Mutating a minibinder against an NAD-dependent epimerase/dehydratase

The starting design was a 91-residue minibinder that laid its first strand alongside a strand of its target, an NAD-dependent epimerase/dehydratase family protein from Pseudomonadota.

Starting design: GPYSIHYRAQVSYDPNDPDLIRFDGDTLVVRVNPDAPSRTGRAIIPDGRRSASADFTVDPDTNEVRLDLAAVGMSDYDKEDLAVWLLFDEQ

Target: MRGIVLCNSLIYGEGKLPGTRSVQIPLLMNQARESGVMRIVGKGVNIWSNVHIDDLCELYRLALEEAPSGAFYFVENGETSFAELGAALAKRLDVQGPEGWSIEKAAQVWGQSRARFSLGSNSRVRAVRARRELGWKPQHNSIIQWILTEMAIQ

Binder residues R8, Q10 and S12 made backbone hydrogen bonds with target N122 and R124. Around this pairing, binder D17, E80, D81 and E90 formed salt bridges with target R126, R132, R129 and R116, respectively. All structures and binding effects here, however plausible, were computed rather than measured. Each candidate was made from, and compared with, the best design so far, called the working design.

The first candidate was V11I+L20S. Binder V11 grazed target R124, while L20, in a loop, rested against target R124 and R126. Once the pair was introduced, the predicted interaction weakened greatly, and no reliable bound arrangement emerged. Leucine can cover the hydrocarbon stems of arginines, so the small, polar serine may have left them exposed.

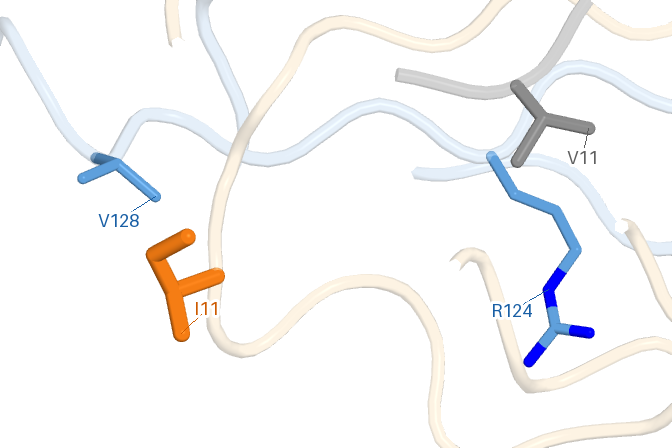
V11I near target R124 and V128, with the old side chain gray, the new one orange and target residues blue. The close-ups each come from a single predicted structure, whose polar contacts are dashed; the text counts only contacts that most of the models share.

Next came D14L+N33Q, both in loops. Binder D14 lay against target R126 and V128, and N33 brushed target V45. Predicted binding was sharply diminished, and the binder's placement became uncertain. An acid beside an arginine plausibly offered an attraction that leucine could not.

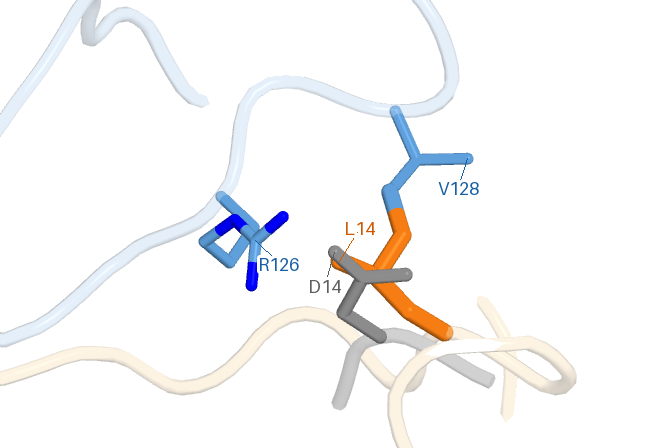
D14L beside target R126 and V128.

D17Q+N33Y altered the loop aspartate that bridged to target R126, along with the asparagine near target V45. Carrying these mutations, the modelled complex appeared less stable than the working design. Its geometry was unresolved, but neutral glutamine cannot form a salt bridge, which may account for the decline.

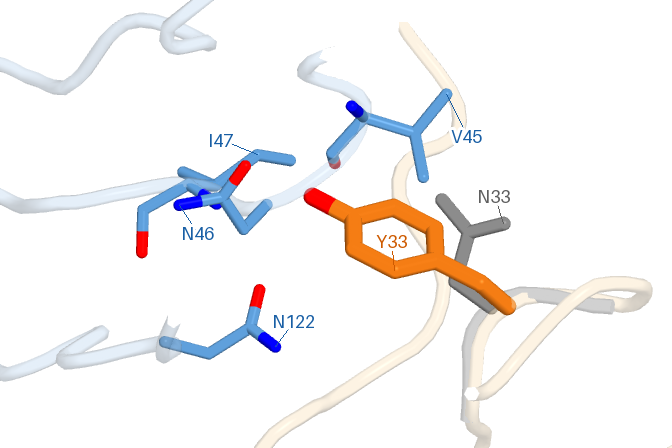
N33Y among target V45, N46, I47 and N122.

R8N+A9H fell in the binder's first strand, where R8 paired its backbone with target N122 and A9 just reached the same residue. Predicted affinity went down steeply, with no trustworthy placement. Backbone bonds need no particular side chain, but asparagine is a poor strand former and might have loosened the pairing.

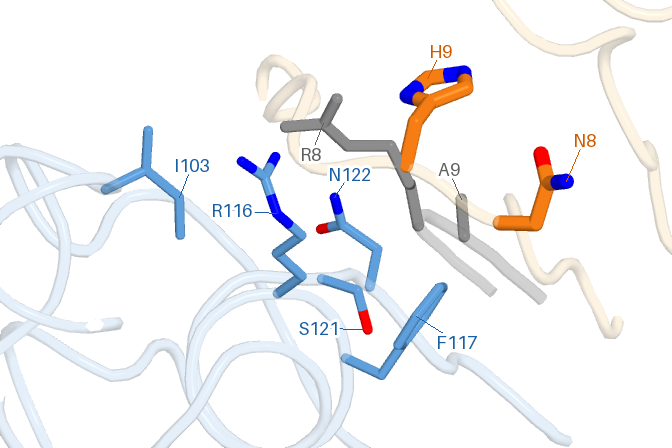
R8N+A9H with target R116, F117, S121 and N122.

S12Q+L20D replaced the leucine on target R124 and R126 and a closely surrounded strand serine. Binder S12 nestled against target F74 and V125 and hydrogen-bonded to the backbone of target R124 and R126. The predicted effect on binding was unfavorable, and new contacts could not be assigned. Glutamine was perhaps too long for the serine's niche, while aspartate gave up leucine's nonpolar surface.

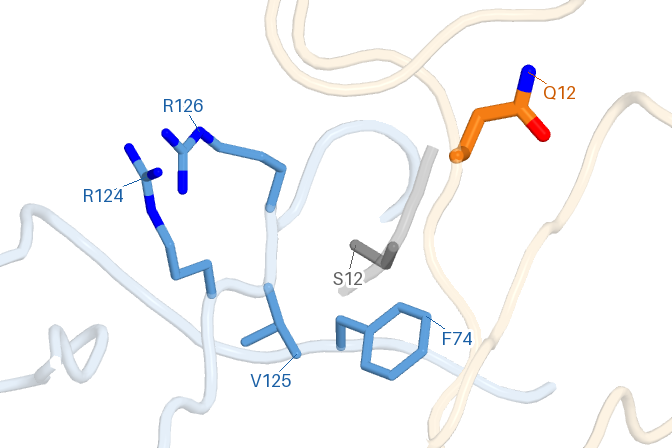
S12Q with target F74, R124, V125 and R126.

In Y7T+A9S+E80S, two of the old residues made only glancing contact: binder Y7 with target R116, F117 and S121, and binder A9 with target N122. Binder E80 bridged to target R132, close to the like-charged target E133. Against the working design, predicted binding was much weaker. No dependable complex was obtained, and the lost charge was only one possible cause.

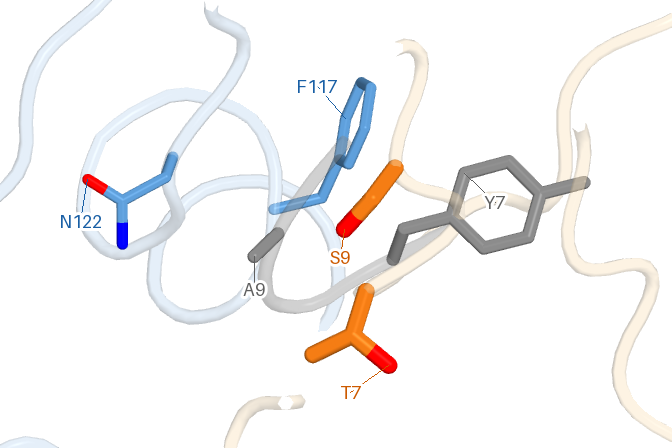
Y7T+A9S near target F117 and N122.

A9Q+Q10F+V11E rewrote the middle of the pairing strand. Binder Q10 bonded to target N122, S123 and R124 and leaned on target V125, whereas its two neighbors scarcely met the target. Once these mutations were introduced, the predicted interaction weakened drastically, leaving no clear binding mode. Phenylalanine cannot make glutamine's side-chain hydrogen bonds, a possible cost, although no mutation was isolated.

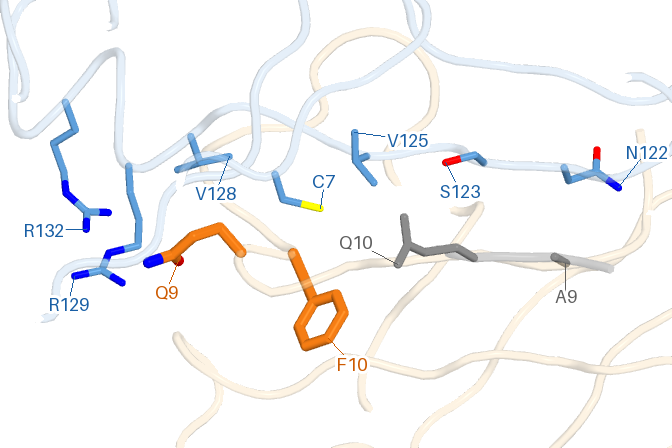
A9Q+Q10F with target residues including N122, S123 and V125.

S12R+D81K put positive charges at the serine beside target F74 and at the loop aspartate paired with target R129. Modelled binding was greatly diminished, and the binder could not be placed with confidence. Both new side chains would probably be repelled by this arginine-rich surface, and arginine might also crowd the serine's site.

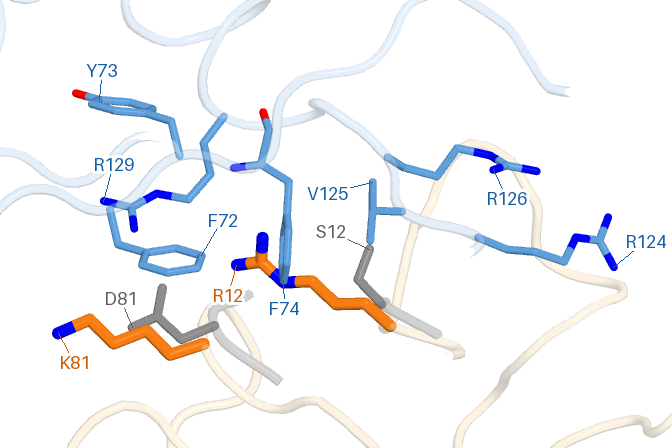
S12R+D81K with target F72, F74, R126 and R129.

D14M+E80Q neutralized two binder acids, one lying on target R126 and V128, the other bridging to target R132. With both mutations, the computed complex appeared far less stable than the working design. Its contacts were uncertain, but reduced attraction to the target's arginines was a reasonable explanation.

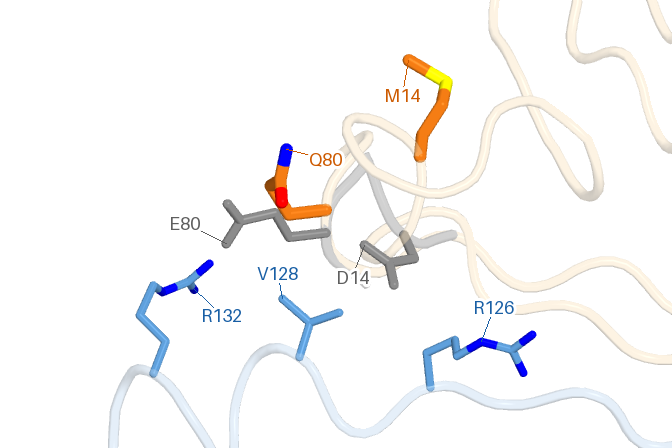
D14M+E80Q with target R126, V128 and R132.

I5T+A9Q changed two lightly engaged binder residues: loop residue I5 skimmed target F117, and strand residue A9 skimmed target N122. Predicted affinity went up, and this candidate became the working design. Binder Q9 now packed against target N122, T5 grazed target Q112 and R116, and elsewhere binder D35 settled on target V45. Glutamine's longer reach may have helped, though the credit belonged to the pair. A9Q had also been part of A9Q+Q10F+V11E, suggesting that its companions caused that loss.

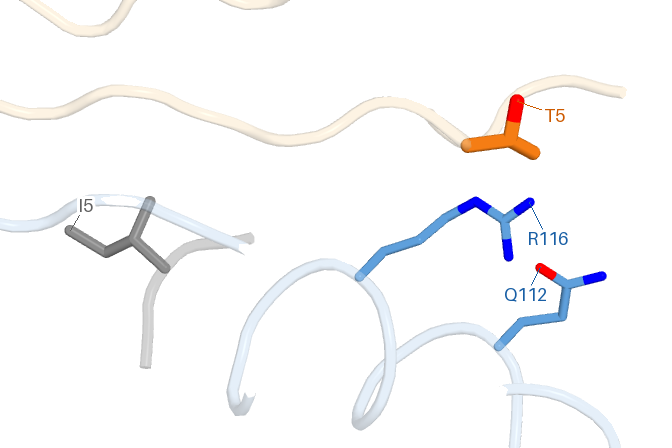
I5T near target Q112 and R116.

D17E+D81E lengthened the acids bridging to target R126 and R129 by one carbon each. The predicted effect on binding was strongly unfavorable. Both bridges survived, and binder E81 packed against target F72 and R129, but the binder shifted. Target R126 lost its salt bridge with binder D14, present in the working design, and its packing with binder L20. Reach apparently mattered as well as charge.

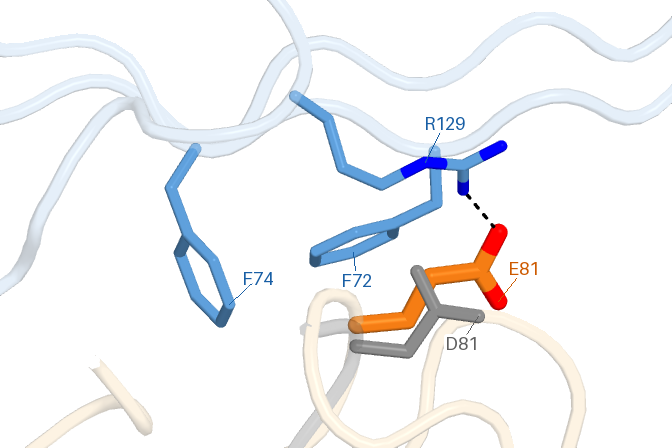
D81E with target F72, F74 and R129.

Q10R+Y13F involved the strand glutamine that paired with target N122 and R124 and lay on target S123 and V125, plus a loop tyrosine just touching target V128. Compared with the working design, predicted binding was far weaker, with no settled arrangement. Like phenylalanine earlier, arginine may have been too large for position 10, and it added positive charge near target R124.

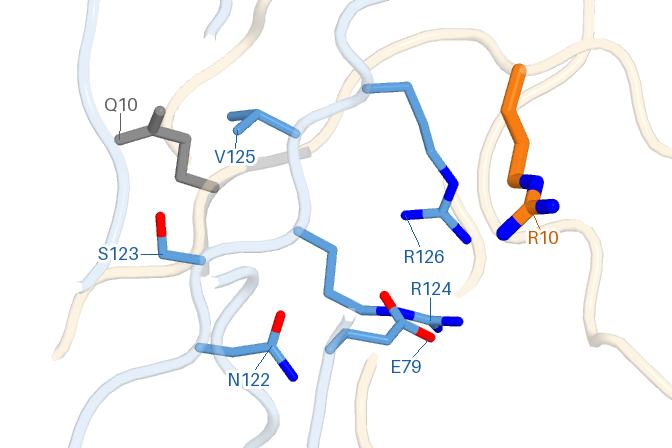
Q10R with target E79 and N122 through R126.

R8N+D14E+L82E came next. In the working design, binder R8 lay on target F117 while pairing with target N122, D14 bridged to target R126 and touched target V128, and L82 brushed target F74. Once all three were replaced, the predicted interaction weakened severely. Without a credible structure the cause stayed open, though R8N had now appeared in two large losses.

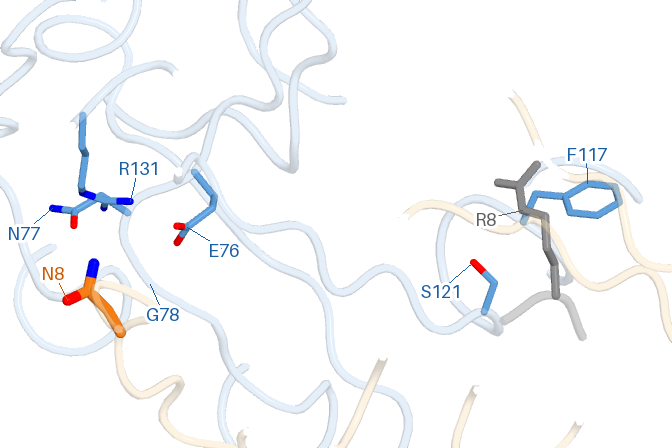
R8N with target residues including F117 and S121.

H6V+R31T+E80D combined three separate sites. Binder H6, in the N-terminal loop, grazed target R116; R31, in the third strand, had no lasting target contact; and E80 bridged to target R132. Predicted binding was enhanced, and all three mutations joined the working design. Binder V6 packed against target N46, T31 still made no steady contact, and D80 kept the bridge while adding packing on target R129, despite sitting near target E133. Binder Y3 also gained contact with target W101 and S102, and binder Y7 with target R116. A better-seated N-terminal loop and a shorter acid that kept its charge could both have contributed.

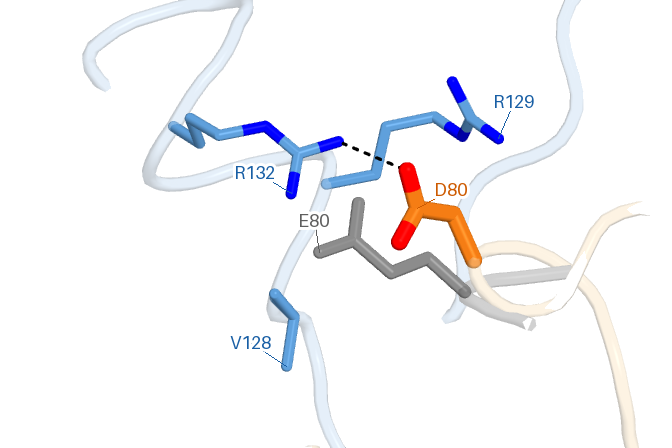
E80D with target V128, R129 and R132.

T5S+Y7D+R49T changed that loop again. Binder T5 now rested on target V41, G42 and G44, and Y7 lay against target I103 and R116 with a backbone bond to target G120. Binder R49, in another loop, had no regular partner on the target. Carrying these mutations, the modelled complex appeared much less stable than the working design. Binder S5 made only faint contacts, and D7 bridged to target R116. Binder Q10 gained packing on target V125, but R8 lost a hydrogen bond to the backbone of target F117, and binder D78 lost a bridge to target R129. The new charge pair seemingly could not repay these losses.

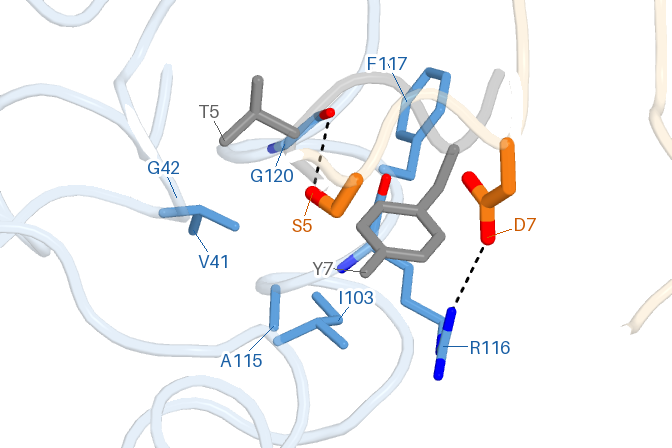
T5S+Y7D with target V41, G42, I103, R116 and G120.

Y3D+Y7E exchanged two binder tyrosines for acids: Y3, on target G42, W101 and S102, and Y7, on target I103 and R116. Predicted affinity went down sharply. Binder D3 retained only target S102. Binder E7 bridged to target R116 and kept the backbone bond, but left target I103, and binder R8 again lost its bond to target F117. This patch appeared to favor broad aromatic rings over extra charge.

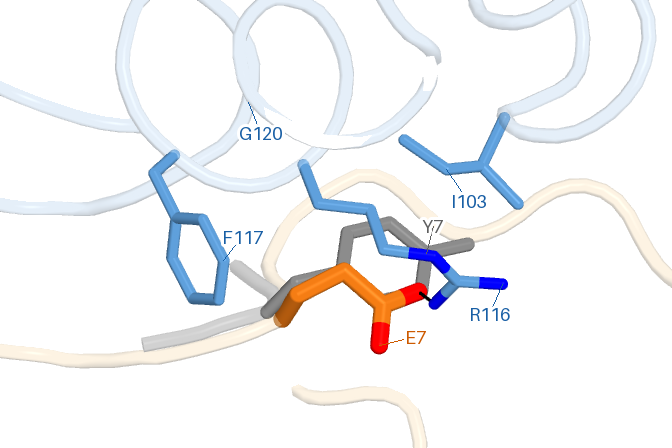
Y7E with target I103, R116, F117 and G120.

D14L+N33Y+E90M removed the binder acids that packed against and bridged to target R126 and R116, and enlarged the asparagine skirting target V45 and N122. The predicted effect on binding was highly unfavorable, and no convincing complex resulted. Giving up two salt bridges was the likeliest reason, though the tyrosine could not be excluded.

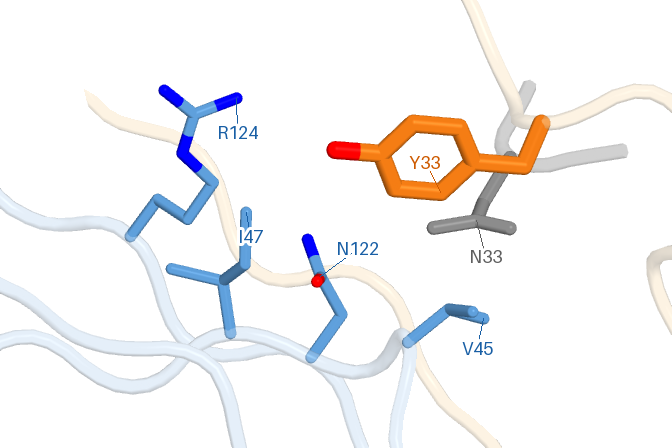
N33Y near target V45, I47, N122 and R124.

The best design overall therefore carried I5T+H6V+A9Q+R31T+E80D. It had a confidently modelled interface and was predicted to bind far better than the start.

Final design: GPYSTVYRQQVSYDPNDPDLIRFDGDTLVVTVNPDAPSRTGRAIIPDGRRSASADFTVDPDTNEVRLDLAAVGMSDYDKDDLAVWLLFDEQ

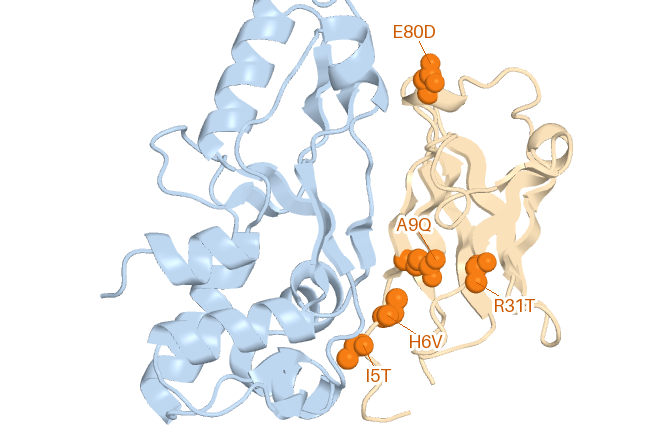
The final complex, with the target pale blue, the binder pale orange and the side chains that differ from the start as orange spheres.

The predictions favored a binder whose R8, Q10 and S12 paired with the target strand from N122 to R124, with glutamine at position 10 and a small serine beside target F74. Candidates with larger residues at those two sites fared worse, while glutamine at position 9 added packing. Around the strand, the predictions favored binder acids facing target arginines: D14 and D17 at R126, D78 and D81 at R129, D80 at R132, and E90 at R116. Binder L20 supplied nonpolar cover for target R124 and R126.

In the binder's N-terminal loop, the favored design packed through tyrosines at positions 3 and 7 and the branched T5 and V6. The changes to avoid, by these predictions, were trading those tyrosines for acids, making position 20 polar, neutralizing or reversing the interface acids, and lengthening the aspartates at 14, 17 and 81. Because every candidate combined mutations, each preference for a single position remained an inference.